# Reshaping a nanobody around a methionine of an isochorismatase

A methionine on one of the target's helices lay at the center of the binding site, with a valine and two aspartates nearby. The target was an isochorismatase of siderophore biosynthesis from Enterobacterales, possibly just one domain of it, and the binder was a nanobody. Nothing was measured in a lab: the structures were predicted, and each effect was judged by computation.

Target sequence: MDRHAEVSVFKAEELKSQLLEKFGMSDAEFDEHENLFDYGLDSVDVMALIGQLQTRGVQVSFVDMVREPTFGAWRKLIDAPH

Starting nanobody: DVQLVESGGGLVQPGGSLRLSCAASGRSYGRHTLGWFRQAPGKEREFIGAIMYSLPSQYYALSEKGRFTISRDNSKNTLYLQMNSLRPEDTAVYYCAAHPALTLKSSEEHYWGQGTLVTVSS

A model of the two together, with the target as the first chain:
């Protein structure tokens, strides 16, 4: 089977890097259990992120993302098997 | 920069259908993830669904429960929301939104339209 066309899998650490830069935070300031909307994320950001994840082969729903909008919870969604 | 203008709202009876349009113009990057949201009086804005930029013509609707369909006409730079089997609880201002960034790290802001009112009432 030809697999060389696969794009690299989206990794949770890539997401963390994007969040730190968006919020202007260091890794030491970031609490993976904090509500990301309290850090300034909004629902349009979630919409864009779902698009990024889907192009990288990760299927998550908007409802699942906003039910527990923390990096810790999102890492589990991204790392989960199908 | 992107401008979004919603249209097609109005008064419709329960069980009826309505098609909303979102005309996009002034696109500086030519790459956007487009979505529909709604806000009922006294409620928080609710996500309906989106079409992802990176997969042309990709449909993606999350909470519509089979009654709403999102589509895009690239020749007209227009996003559509087809709403069927409308109920009084669908009464809301409907908004189109666009995210021009490929990552959350982008300094570019997302865009909202002005909204179009849908009233479902006998």
């Amino acid at each position: 089977m030809d697999r060389h066309a696969e794009v690299s899998v989206f990794k949770a650490e890539e997401l963390k890097s994007q969040l730190l830069e968006k919020f202007g935070m260091s890794d030491a300031e970031f609490d993976e259990h904090e509500n990301l909307f309290d850090y300034g994320l909004d629902s349009v950001d979630v919409m864009a992120l779902i698009g990024q994840l889907q192009t990288r082969g990760v299927q998550v729903s908007f409802v699942d993302m906003v039910r527990e909008p923390t990096f810790g919870a999102w890492r589990k969604l991204i790392d989960a098997p199908h | 920069d992107v401008q979004l203008v919603e249209s097609g709202g109005g008064l419709v009876q329960p069980g009826g259908s309505l098609r909303l349009s979102c005309a996009a113009s002034g696109r500086s990057y030519g790459r956007h993830t487009l979505g529909w949201f709604r806000q009922a009086p006294g409620k928080e804005r609710e996500f309906i669904g989106a079409i992802m930029y990176s997969l042309p013509s990709q449909y993606y609707a999350l909470s519509e429960k089979g009654r709403f369909t999102i589509s895009r006409d690239n020749s007209k730079n227009t996003l559509y929301l087809q709403m069927n089997s409308l109920r009084p609880e669908d009464t809301a201002v409907y908004y189109c939104a666009a995210h021009p960034a490929l990552t959350l790290k982008s300094s570019e802001e997302h865009y909202w339209g002005q909204g179009t009112l849908v009233t479902v009432s006998s």

Residues are numbered sequentially along each chain, not by an antibody scheme. Each design was made from and compared with the best so far, called the reference.

## 1. G35K and H110W

The binder's Gly35, in CDR1, grazed target Met47, while His110, in CDR3, hydrogen-bonded to target Asp42 and rested against Val44. The design underperformed badly in silico. The model could not place it reliably, so neither enlarged side chain could be singled out.

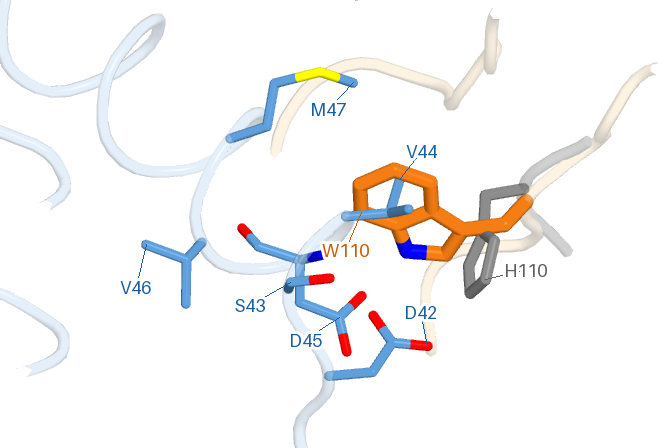
H110W laid onto the earlier pose near target Asp42, Val44 and Asp45, with the old side chain gray, the new one orange and target residues blue. The close-ups each come from a single predicted structure, whose polar contacts are dashed; the description keeps to bonds found in a majority of the models.

## 2. L104Y and K105Q

In CDR3, Leu104 touched target Gln18, Asp45 and Leu49, with a backbone hydrogen bond to Gln18; Lys105 lay against target Gln18 and Glu21. By the model, binding became far less likely. No dependable pose emerged, perhaps because tyrosine fitted poorly or a positive charge near Glu21 was lost.

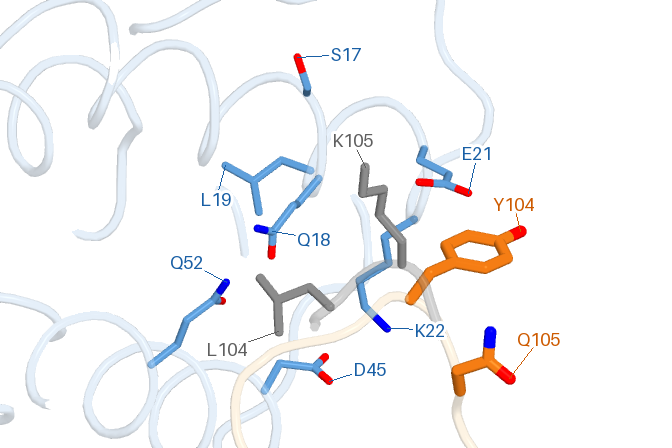
L104Y and K105Q with target Gln18, Glu21, Lys22 and Asp45.

## 3. H110A

Alanine replaced the binder histidine that met target Asp42 and Val44. This design underperformed the reference in silico. Ala110 kept the Val44 contact but lost the hydrogen bond to Asp42, which probably mattered more than a new one from binder Tyr59 to the backbone of target Gly51.

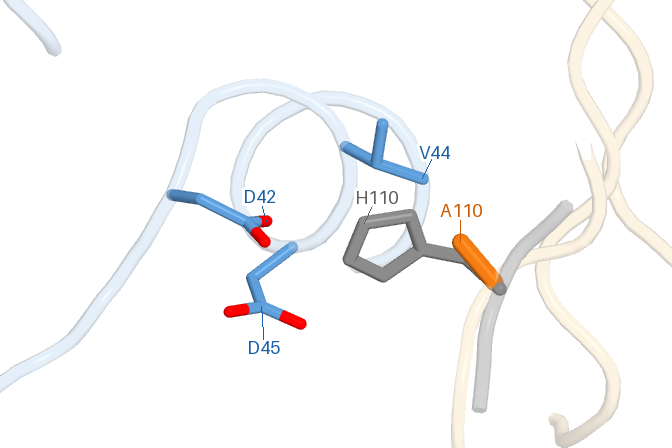
H110A beside target Asp42, Val44 and Asp45.

## 4. L104K

Binder Leu104, which touched target Gln18, Asp45 and Leu49, became lysine. The model rated this design much less likely to bind and left its position uncertain. Despite the nearby aspartate, the spot may have been too sheltered from water to accept a charge.

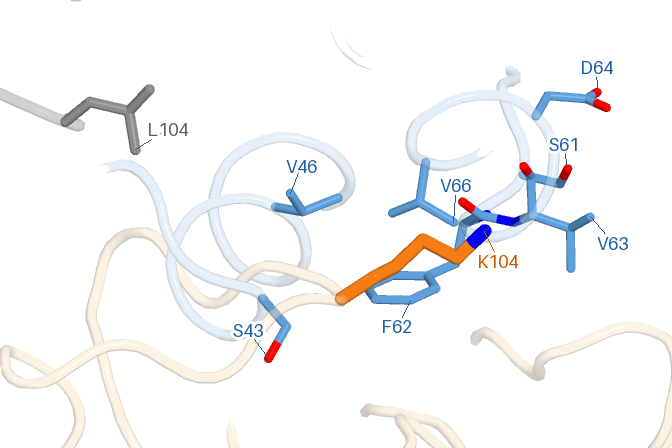
L104K laid onto the earlier pose, with target Ser43, Val46 and Phe62.

## 5. S54Y and L55M

In CDR2, Ser54 had no consistent partner, and Leu55 leaned on target Thr55. Together the replacements fell far below the reference in silico. Without a reliable complex, contacts could not explain the loss.

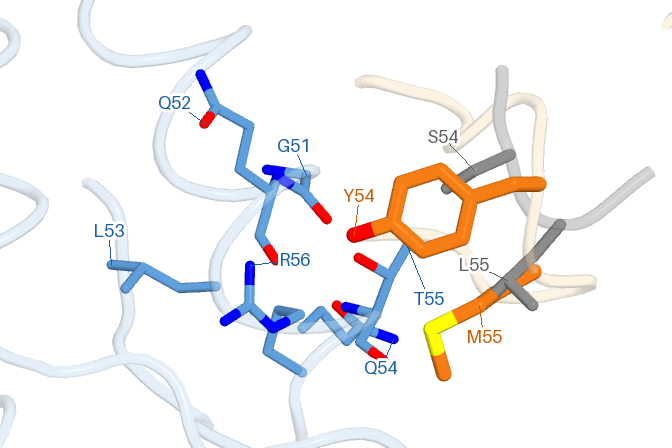
S54Y and L55M overlaid on the earlier pose near target Gln54, Thr55 and Arg56.

## 6. H99N and L104G

His99, in CDR3, hydrogen-bonded to target Asp45 and touched Val44 and Ala48; binder Leu104 also met Asp45, along with Gln18 and Leu49. Predicted binding became much less likely, with no settled pose. Shrinking both side chains plausibly left too little surface against the target.

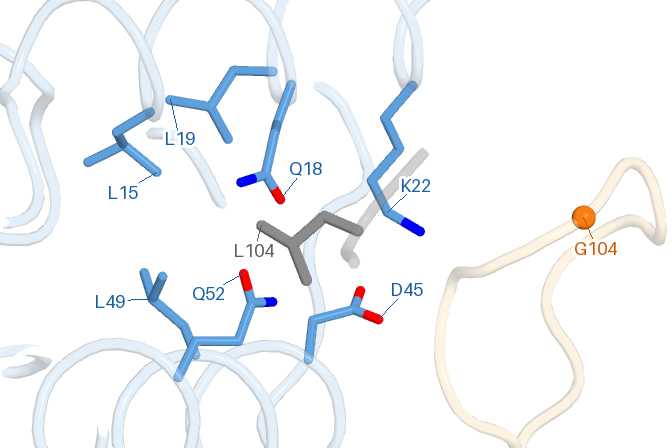
L104G on the earlier pose, among target Gln18, Asp45 and Leu49.

## 7. M52H and H110I

Met52, in CDR2, covered target Gly51, and binder His110 bonded to target Asp42. The pair strongly underperformed in silico and could not be positioned with confidence. Isoleucine's side chain cannot form hydrogen bonds, though either replacement might have been responsible.

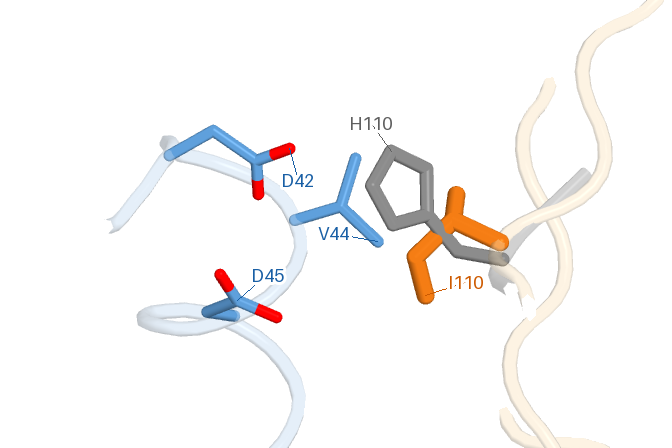
H110I on the earlier pose, near target Asp42, Val44 and Asp45.

## 8. H99N

Binder His99, the partner of target Val44, Asp45 and Ala48, was now replaced alone. The design was far less likely to bind, by the model, and had no clear pose. Asparagine is polar too, but probably lacked the reach and flat packing face of the histidine ring.

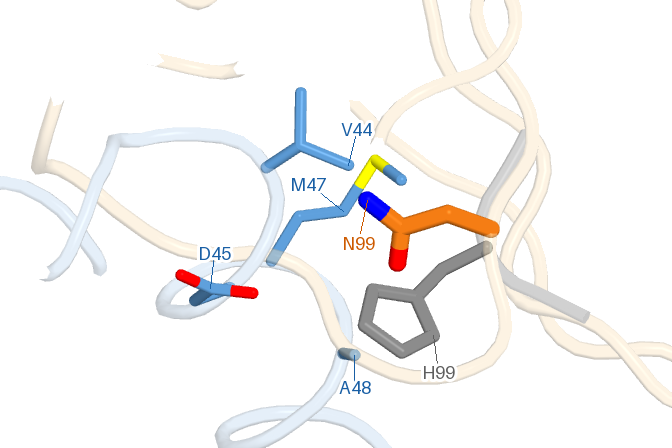
H99N overlaid on the earlier pose beside target Val44, Asp45 and Ala48.

## 9. L104F and H110E

Phenylalanine replaced binder Leu104, next to target Gln18 and Leu49, and glutamate replaced binder His110, next to target Asp42. A large drop in silico followed, and the pose was unresolved. Both crowding by the ring and repulsion between acids were possible causes.

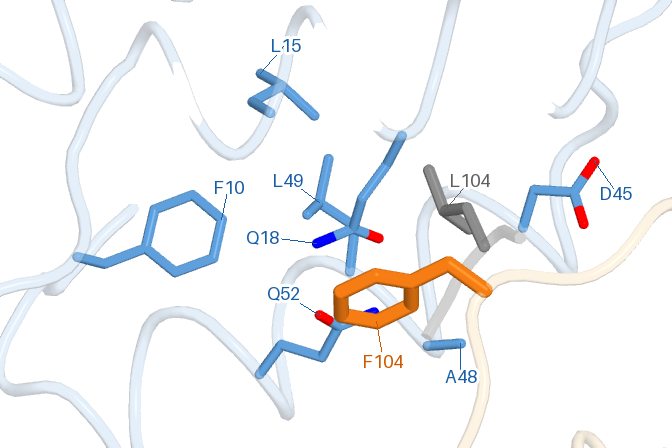
L104F on the earlier pose, with target Gln18, Asp45 and Leu49.

## 10. L102Q

Leu102, in CDR3, only brushed target Gln52. With glutamine there, the model found binding much less likely and offered no trustworthy placement. So faint a contact did not explain the result.

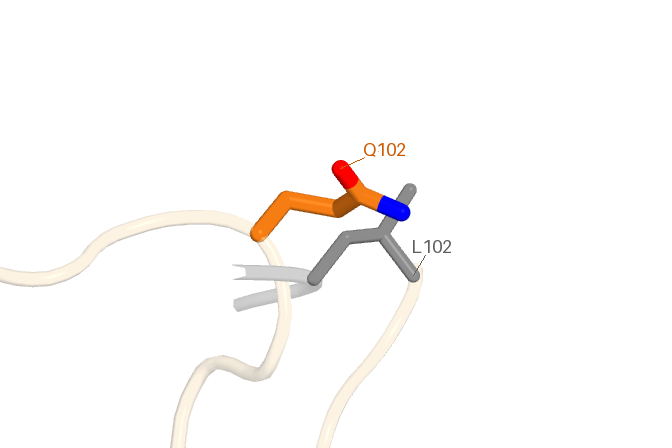
L102Q on the earlier pose, with no target residue close enough to be drawn.

## 11. S54T and H110N

Binder Ser54 lacked a steady contact, whereas binder His110 engaged target Asp42 and Val44. The design underperformed by a wide margin in silico. Both replacements kept polar side chains, and with no credible pose the cause stayed open.

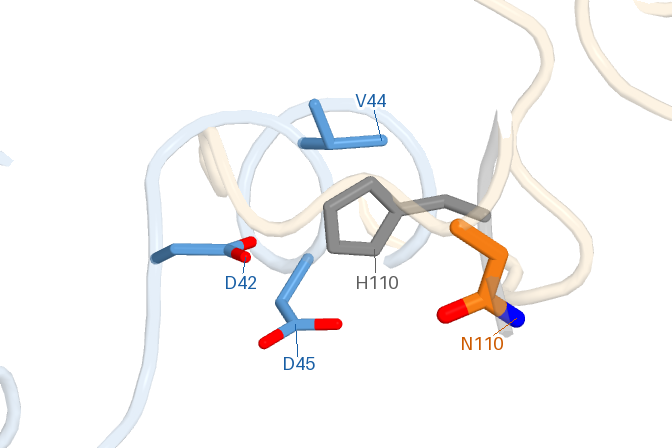
H110N laid onto the earlier pose by target Asp42, Val44 and Asp45.

## 12. M52R and L104F

Binder Met52 lay over target Gly51, and binder Leu104 against target Gln18, Asp45 and Leu49. Replacing both made binding far less likely, by the model. No stable placement was found; the added charge, the added bulk or both may have interfered.

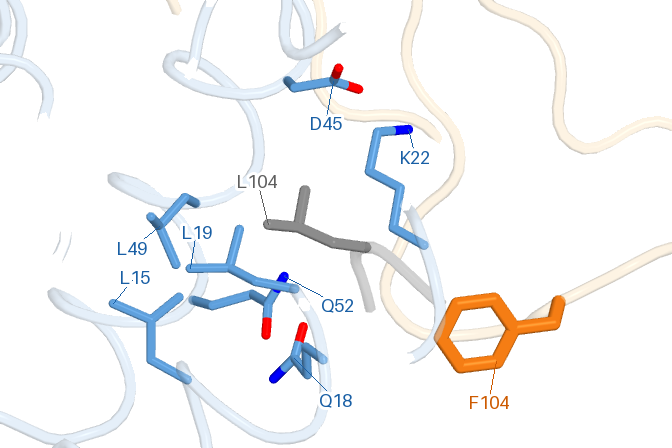
L104F on the earlier pose, near target Gln18, Leu19 and Lys22.

## 13. L55S and H99L

Binder Leu55 touched target Thr55, and binder His99 hydrogen-bonded to target Asp45. In silico, this design trailed far behind the reference. Its pose was uncertain, but leucine could not supply that hydrogen bond, and serine presumably offered less packing.

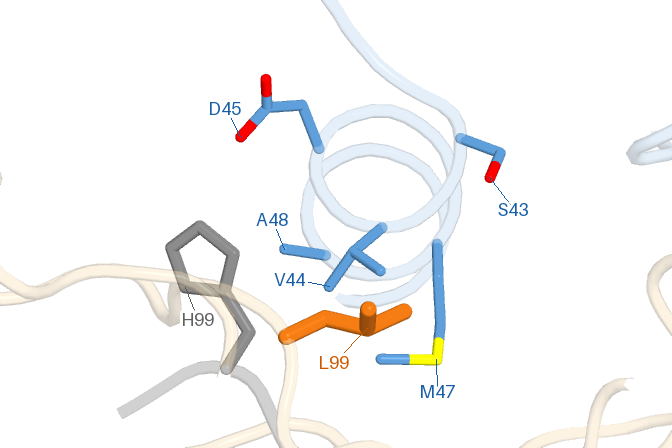
H99L overlaid on the earlier pose with target Val44, Asp45 and Ala48.

## 14. H110E

Glutamate alone replaced binder His110, the neighbor of target Asp42 and Val44. The model judged binding much less likely and settled on no pose. A negative charge beside target Asp42 and Asp45 was probably repelled, which would explain why it fared worse than alanine.

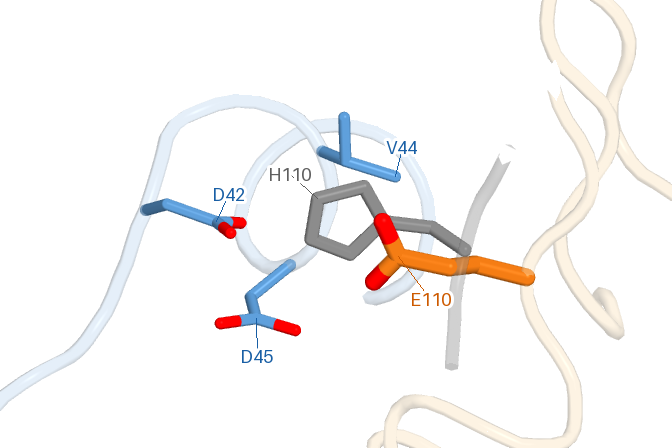
H110E with target Asp42, Val44 and Asp45.

## 15. A50L

Ala50, in CDR2, touched target Met47. The leucine design outperformed the reference in silico and took its place. Leu50 kept that contact and reached target Ile50 and Gly51, suggesting that it filled spare hydrophobic space against the helix. Elsewhere, binder Thr103 met target Gln18 and binder Ser106 met target Lys22, while binder Lys105 left target Glu21.

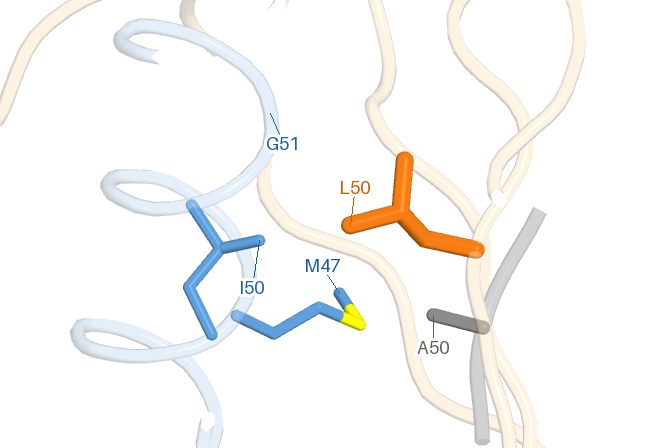
A50L beside target Met47, Ile50 and Gly51.

## 16. Y59Q

In the reference, now carrying A50L, Tyr59 of CDR2 made glancing contact with target Gln54. Its replacement underperformed heavily in silico. Gln59 hydrogen-bonded to the backbone of target Val60 and Phe62 and touched Ser61, and binder Ala97 reached target Met47. However, binder Phe47 lost target Met47 and binder Leu50 lost target Gly51, so the new bonds apparently came at the cost of more useful packing.

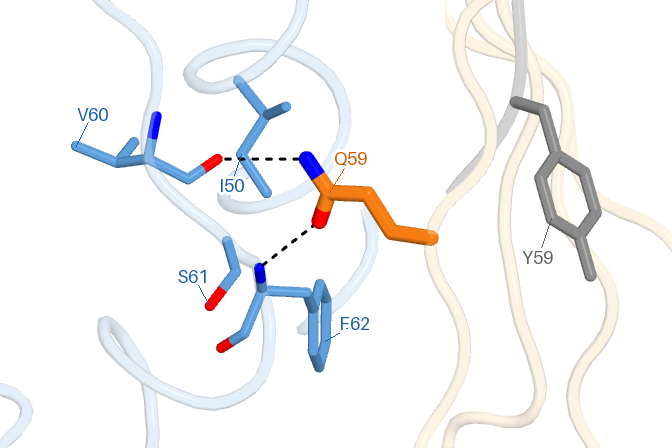
Y59Q near target Val60, Ser61 and Phe62, with the old binder laid onto the new pose.

## 17. L102I and H110N

In the reference, binder Leu102 made a backbone hydrogen bond to target Gln52, and binder His110 still met target Asp42 and Val44. This design was more likely to bind, by the model, and became the reference.

Ile102 kept the backbone bond, while Asn110 bonded to both target Asp42 and Asp45 and stayed against Val44. Binder Thr33, His99 and Leu104 gained packing with target Ala48, Asp45 and Gln18, respectively, and binder Ser106 lost target Lys22. A neutral amide bridging the aspartates may have helped, but neither replacement was tested alone, and H110N had fared poorly alongside S54T, before A50L.

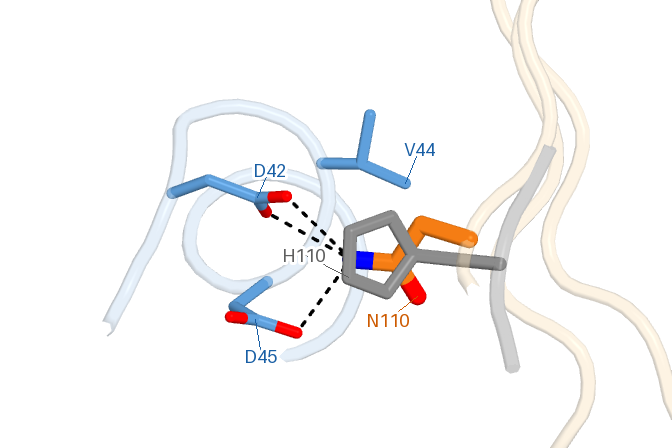
H110N with target Asp42, Val44 and Asp45.

## 18. L104F

Binder Leu104 now nestled among target Gln18, Leu19, Lys22 and Asp45, retaining its backbone bond to Gln18. Phenylalanine made predicted binding far less likely. The pose shifted, leaving Phe104 just skimming target Phe62, and binder Thr33, Leu55 and Ile102 lost target Ala48, Thr55 and Gln52, respectively. The rigid ring probably did not fit where leucine had.

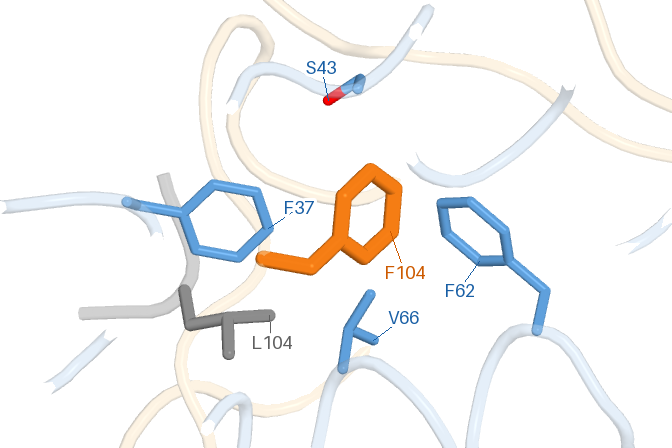
L104F with target Phe37, Ser43, Phe62 and Val66, the old binder laid onto the new pose.

## 19. T33S

Thr33, in CDR1, pressed against target Met47 and Ala48. The serine design greatly underperformed in silico and lacked a reliable pose. Serine keeps the hydroxyl but loses a methyl group, which likely supported packing there.

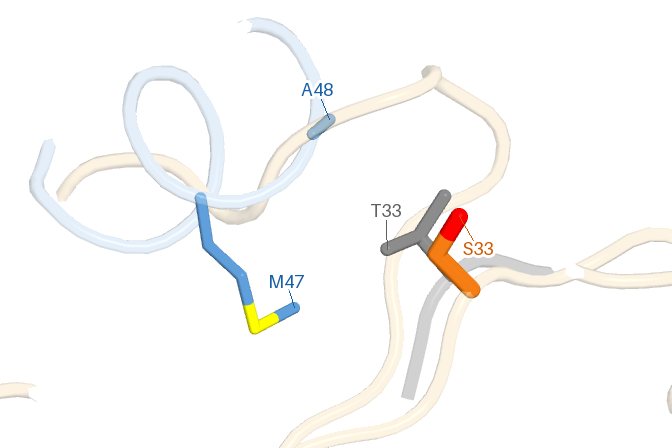
T33S on the earlier pose, beside target Met47 and Ala48.

## The final nanobody

The best overall was design 17, carrying A50L, L102I and H110N. It far outperformed the starting nanobody in silico, although confidence in its predicted interface was only moderate.

Final sequence: DVQLVESGGGLVQPGGSLRLSCAASGRSYGRHTLGWFRQAPGKEREFIGLIMYSLPSQYYALSEKGRFTISRDNSKNTLYLQMNSLRPEDTAVYYCAAHPAITLKSSEENYWGQGTLVTVSS

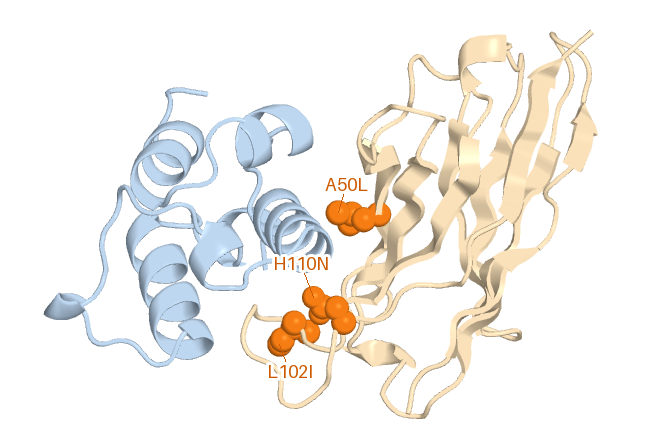
The whole final complex, with the target pale blue, the binder pale orange and side chains that differ from the start as orange spheres.

## What this target wants from a binder

The predictions favored close nonpolar packing around target Met47, supplied by binder Thr33, Leu50 and the framework residues Phe37 and Phe47. Leucine was preferred to alanine at position 50, and threonine to serine at 33. Binder Met52, Leu55 and Tyr59 continued along the helix, and framework Trp112 covered target Val44.

At target Asp42 and Asp45, the model favored hydrogen-bond donors without negative charge: histidine at binder position 99, and histidine or asparagine at 110, the latter only in the company of Leu50 and Ile102. Near target Gln18, it favored leucine at binder position 104, where every design with an aromatic residue, lysine or glycine underperformed.

The predictions argued against an acid at binder position 110, a shorter side chain at 99, glutamine at 102, and trading packing around target Met47 for new hydrogen bonds at the edge of the site.